Scientist: The target is a DUF91 domain-containing protein from Thermoprotei, possibly a single domain of it: MLIETDRAVYVVEVKVKPRHEDMGRLLSKADVVAGHYPGLRVVPILTGVLIGADVRKYAELKGVEVYSY

The starting binder is a nanobody, numbered sequentially along its chain: QVQLVESGGGVVQPGRSLRLSCAASGSVSSIKVMGWYRQAPGKQRELVASILIKQGSPNYADSVKGRFTISRDNSKNTMYLQMNSLKPEDTAVYYCYADTSYGGSPDDDSEYLYWGQGTQVTVSS

Computed backbone of the complex, before any changes:
């Protein structure tokens, strides 16, 4: 899901139970998006219900914001 | 294939500031993420701040939000951590890291993750 604003572009991955490989796909999408929106900050966001501690630590290392809903 | 050299650590009084630098060399065009972890005596290593190189998106640990700022000089392969309003709790060895892979494996592969030697930050009256 792509959300464009005047200051930033948000690349959001929505999963019930996010996994490590979701980070790789999300970051690859964010890389492509950054090429299309030069000059705007691109923010990759992983959202889910069942987010384990290991997935959260991996997201921290990869610079991905994580939100639980 | 990536070498990282930290500098800027030291001993300061509470409420003062320090600026850490991390100079990257080698295959620097492959770097996707850079950032800082820290480890205090008797504690586990924890993330302080990171920045997505192409995306320009920073992330911060809750304990440093509003006090620390991560930045990068586009003309240099150098990342900075501006640490303001330092507290005794910020005392630790600070490690710069760089990640050259988008990954996807829970078993982290050291072939894509690089660490600096560490720089000591001590906040003491």

Colleague: All the structures and binding effects here are computed predictions, not laboratory measurements.

Scientist: The first trial is N59F/Y97R. Binder N59 in CDR2 hydrogen-bonds to the backbone of target G63, while Y97 in CDR3 rests against target L61 and bonds to its backbone. What happens?

Colleague: The variant is far inferior to the start by the score, and it has no reliable placement on the target. Losing either hydrogen bond could matter, but the two effects cannot be separated.

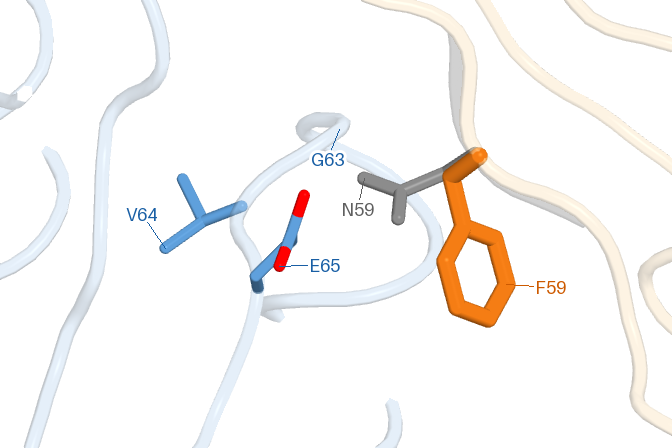
N59F is overlaid on the earlier pose near target G63, V64 and E65, with the old side chain gray, the new one orange and target residues blue. Here and below, any dashes link polar atoms that lie close in one sampled model; the text follows the consensus of the predictions, so the two can differ.

Scientist: What about S101G/Y102K in CDR3? The backbone of S101 bonds to target K62, and Y102 lies against target L27, S28 and D31, hydrogen-bonding to D31.

Colleague: By the score, that is far inferior to the start. Its contacts are uncertain. Glycine may loosen the loop, and lysine lacks a flat ring to cover the target helix.

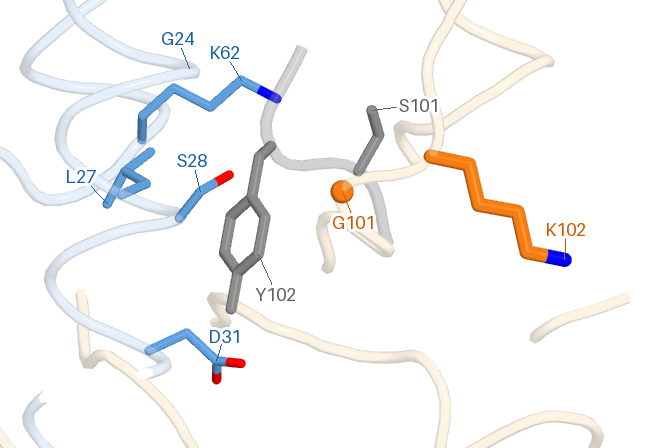
S101G/Y102K is overlaid on the earlier pose beside target L27, S28, D31 and K62.

Scientist: And Y97E alone, replacing the ring that meets target L61?

Colleague: It is far inferior by the score, with no dependable pose. A charged carboxylate is probably a poor substitute for an aromatic ring against leucine.

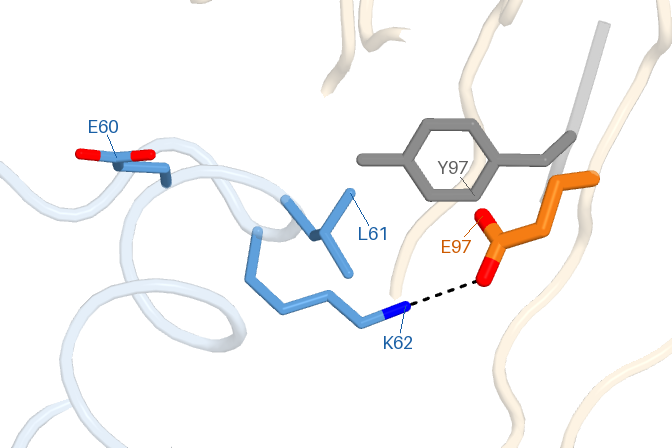
Y97E is shown with target E60, L61 and K62.

Scientist: Further along CDR3, S105 only grazes target H20 and Y58, while P106 sits against H20. How does S105Y/P106G fare?

Colleague: The start is far superior by the score. The variant cannot be placed with confidence. Exchanging rigid proline for flexible glycine may cost the loop its shape, though the bulky tyrosine could also be responsible.

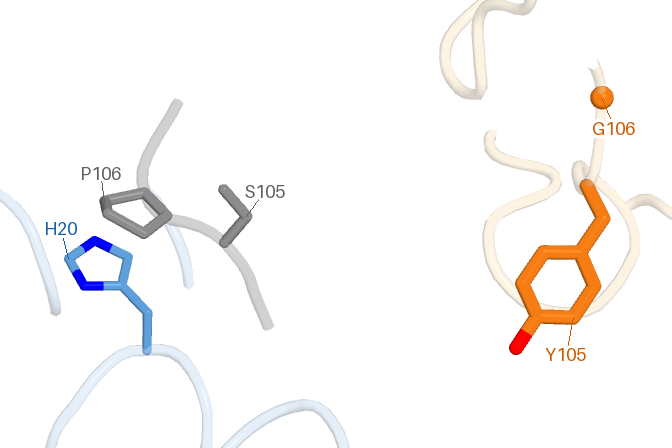
S105Y/P106G is overlaid on the earlier pose near target H20.

Scientist: L52 in CDR2 nestles against target L27, P44 and G63. What does L52R do?

Colleague: It is inferior to the start by the score. Arginine keeps contact with P44 and bonds to the backbone of target V42, but gives up L27 and G63. Binder Q55 also shifts, trading its packing against target A30 and V42 for contact with A34 and bonds to the backbones of target Y37 and L40. This largely nonpolar patch seems to suit leucine better.

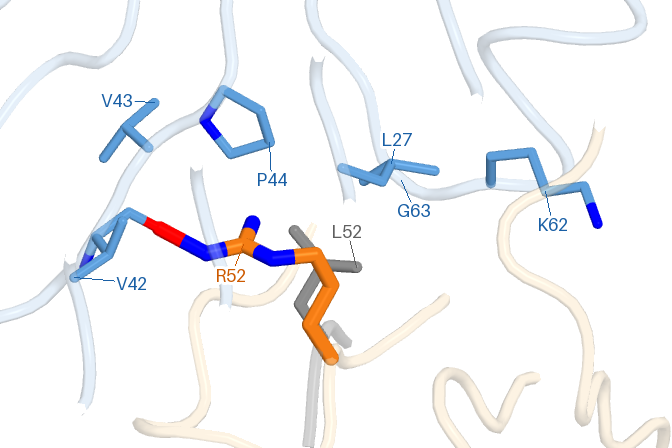
L52R is shown among target L27, V42, P44 and G63.

Scientist: Y102L/G103N changes the tyrosine at target D31 and a glycine that skims target G24, Y58 and K62. What is the result?

Colleague: A design far inferior by the score, with an unresolved binding mode. Leucine cannot hydrogen-bond to D31, and asparagine might crowd the loop's turn.

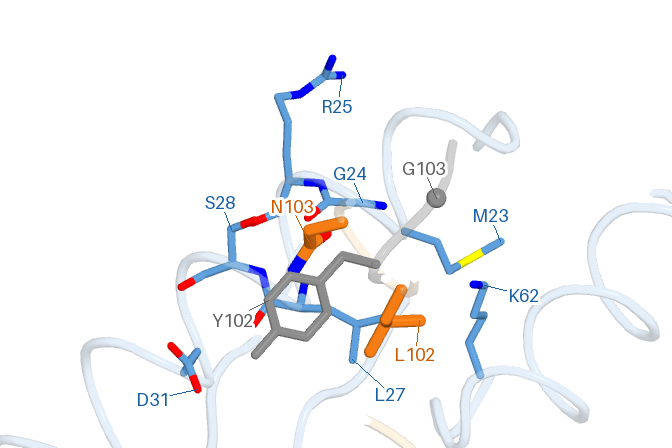
Y102L/G103N is overlaid on the earlier pose near target G24, L27, D31 and K62.

Scientist: Y102F keeps the ring that meets target L27 and S28, removing only the hydroxyl. How does that compare?

Colleague: Even this is far inferior to the start by the score, and no trustworthy pose emerges. This replacement isolates the hydroxyl, suggesting that its bond to target D31 helps anchor the loop.

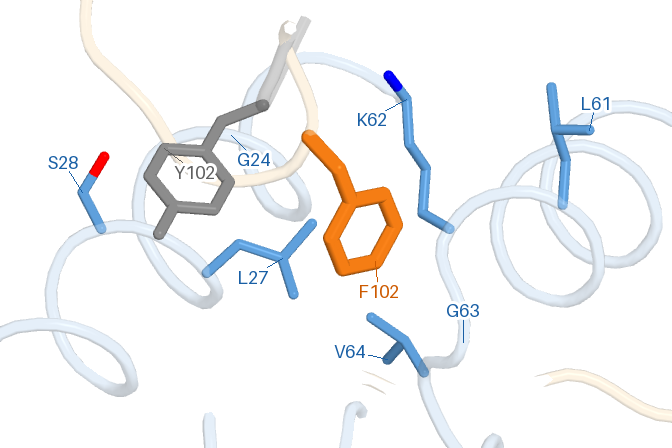
Y102F is overlaid on the earlier pose with target G24, L27, S28 and K62.

Scientist: Then Q55A/Y102F? Binder Q55 contacts target A30 and V42, and its backbone bonds to that of V42.

Colleague: The pair is also far inferior by the score, and its position is uncertain. Y102F alone is enough for such a drop, so this says little about the alanine.

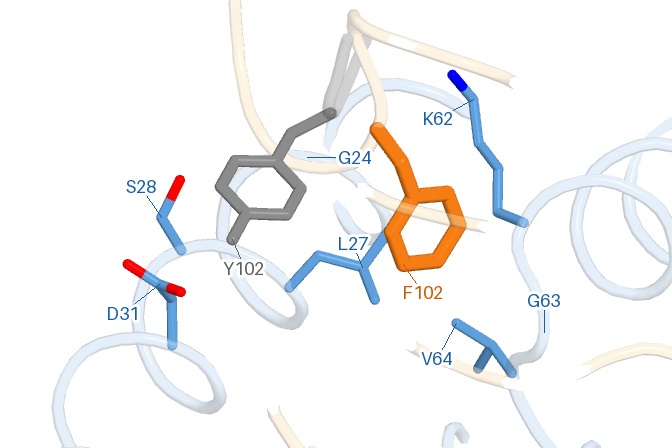
Y102F is overlaid on the earlier pose beside target L27, S28 and D31.

Scientist: S105I/P106Y returns to the binder residues beside target H20, enlarging both. What comes of it?

Colleague: It comes out far inferior by the score, without contacts that can be trusted. Both variants of this pair remove proline and enlarge residue 105, so either change might be what disturbs the loop.

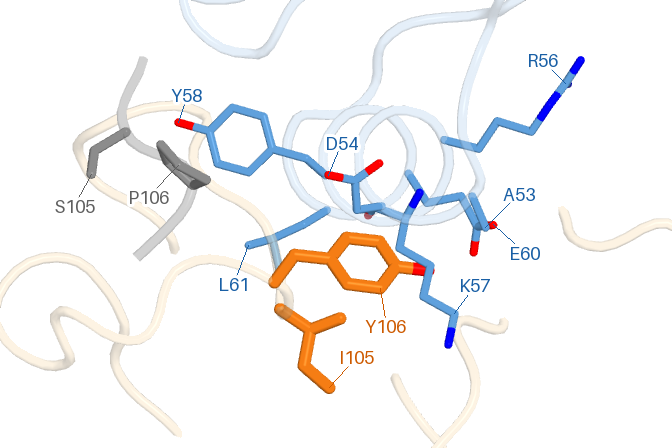
S105I/P106Y is overlaid on the earlier pose near target D54, K57, Y58 and L61.

Scientist: How about Y102E/G103Y, where the binder runs along the target helix from G24 to D31?

Colleague: By the score it is far inferior to the start, and the prediction settles on no clear arrangement. Glutamate could repel D31, and tyrosine may not fit where glycine sits.

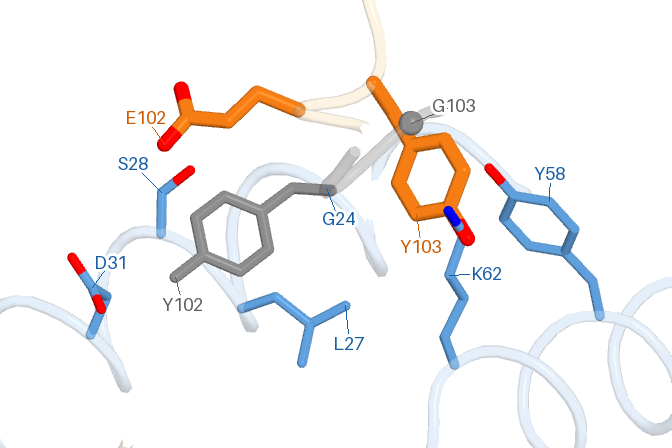
Y102E/G103Y is overlaid on the earlier pose with target G24, D31, Y58 and K62.

Scientist: In CDR1, V33 leans on target K62. Does V33I change anything?

Colleague: It is about level by the score, so the start remains the current lead. Isoleucine still meets K62. Elsewhere, binder L52 loses its packing against target G63, D99 its packing against target K62, and G104 its backbone bond to target E21, apparently at little net cost.

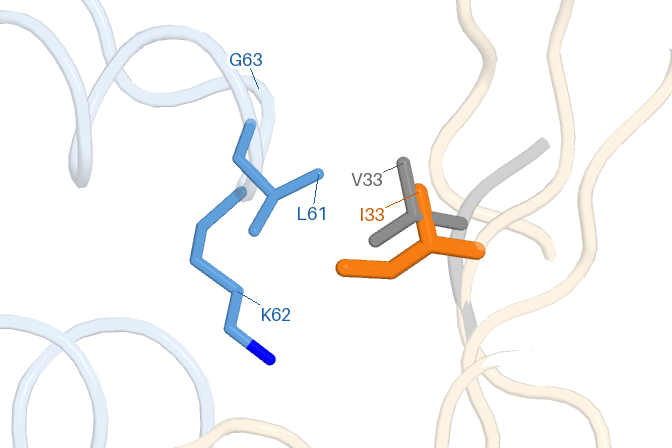
V33I is shown with target L61, K62 and G63.

Scientist: Binder K54 touches target A34 and D31, forming a salt bridge with D31 and a bond to its backbone. What about K54S/P106L, which also replaces the proline at target H20?

Colleague: That design is far inferior by the score and lacks a credible pose. Serine cannot make the salt bridge, but losing proline is an equally plausible cause.

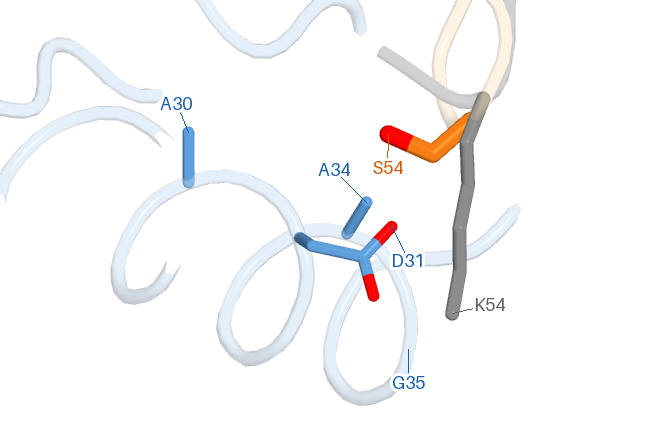
K54S is shown beside target A30, D31, A34 and G35.

Scientist: N59R replaces the asparagine bonded to the backbone of target G63. How does it do?

Colleague: It is superior to the start by the score and becomes the current lead. Arginine lies along target E60, V64 and E65 and bonds to the V64 backbone. Binder L52 loses target G63, and K54 loses its bond to the target D31 backbone. The longer reach, and perhaps a positive charge near two glutamates, seem to outweigh those losses.

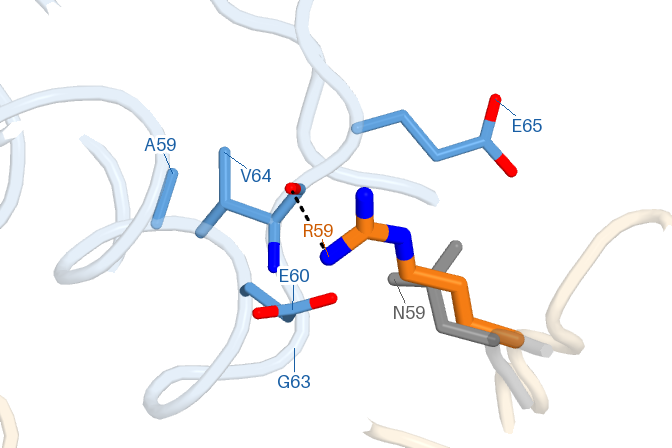
N59R is shown with target E60, G63, V64 and E65.

Scientist: With R59 in place, what does V33I do at its contact with target K62?

Colleague: Now it is far inferior to the current lead by the score, with no reliable placement. The contacts do not explain the difference, but a replacement tolerated in one background need not be tolerated in another.

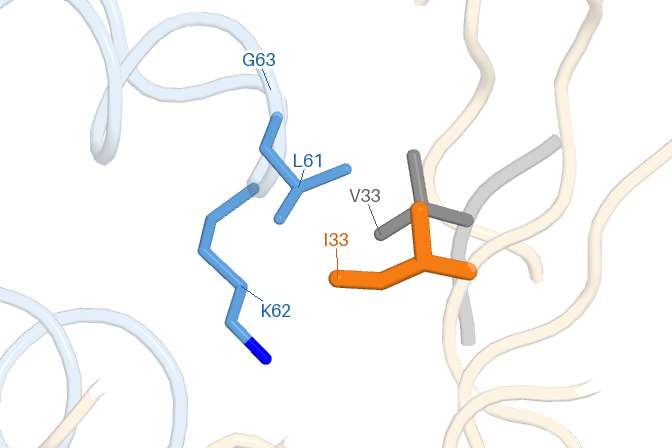
V33I is shown next to target L61, K62 and G63.

Scientist: In the current lead, K54 still touches target A34 and pairs with D31. What happens with K54N/P106L, again including the proline by target H20?

Colleague: The current lead stays far superior by the score. The variant's interface is uncertain. Asparagine, like serine, lacks the positive charge, but both come with P106L, so the lysine's own contribution remains unknown.

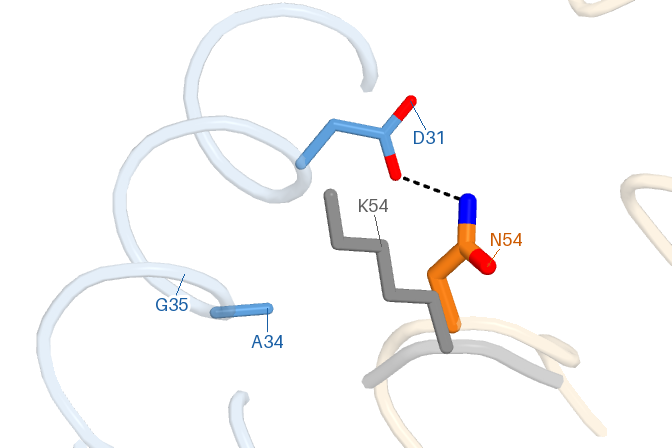
K54N is shown with target D31, A34 and G35.

Scientist: Binder Q55 meets target A30 and V42, and S57 rests on target V43. What about Q55R/S57R?

Colleague: Far inferior to the current lead by the score, and without a convincing pose. Two long, charged side chains may be hard to accommodate along this nonpolar stretch of strand, especially with target R41 nearby.

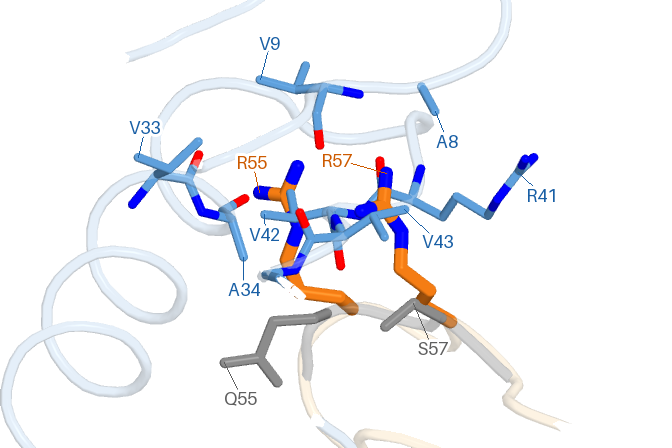
Q55R/S57R is overlaid on the earlier pose near target R41, V42, V43 and P44.

Scientist: Q55M/R59N changes that same glutamine and reverts the arginine lying along target E60, V64 and E65. How does it compare?

Colleague: It is superior by the score and becomes the current lead. Methionine keeps the contacts with target A30 and V42 and the backbone bond to V42, and adds L27, D31 and P44. Binder N59 only brushes target G63, V64 and E65. A flexible, nonpolar side chain at 55 probably fills the space between helix and strand better than glutamine does.

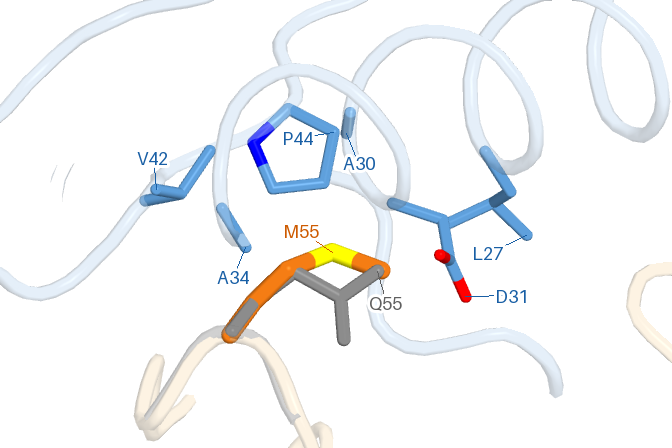
Q55M is shown among target L27, A30, D31, V42 and P44.

Scientist: Which design is best overall?

Colleague: That one, with this sequence: QVQLVESGGGVVQPGRSLRLSCAASGSVSSIKVMGWYRQAPGKQRELVASILIKMGSPNYADSVKGRFTISRDNSKNTMYLQMNSLKPEDTAVYYCYADTSYGGSPDDDSEYLYWGQGTQVTVSS

Because position 59 is asparagine again, it differs from the start only by Q55M. It is far superior to the start by the score, so that gain belongs to the methionine, and its interface is predicted with confidence.

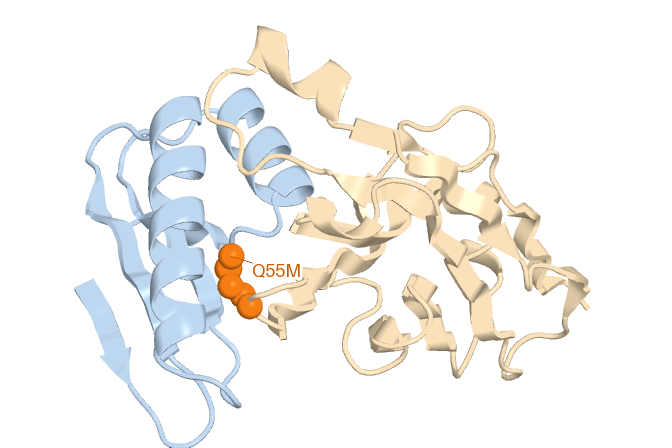
The whole final complex shows the target in pale blue, the binder in pale orange and the Q55M side chain as orange spheres.

Scientist: So what does this target want from a binder?

Colleague: The predictions favor nonpolar CDR2 side chains, L52 and M55, on the patch around target L27, A30, V42 and P44, together with a backbone bond to V42. In CDR3 they favor tyrosine at 97 against target L61, and at 102, where the hydroxyl reaches target D31. Binder D99 and D109 form modelled salt bridges with target K62, though no trial probes them.

Binder K54 and P106 look worth keeping, with the caveat that they change only in paired replacements. Arginine at 59 improves predicted binding alongside Q55, but is untested with M55. The predictions argue against arginine at 52, glutamate at 97, arginines at both 55 and 57, isoleucine at 33 alongside R59, and removing the Y102 hydroxyl. Every tested reshaping of binder residues 101 to 106 is also expected to weaken binding.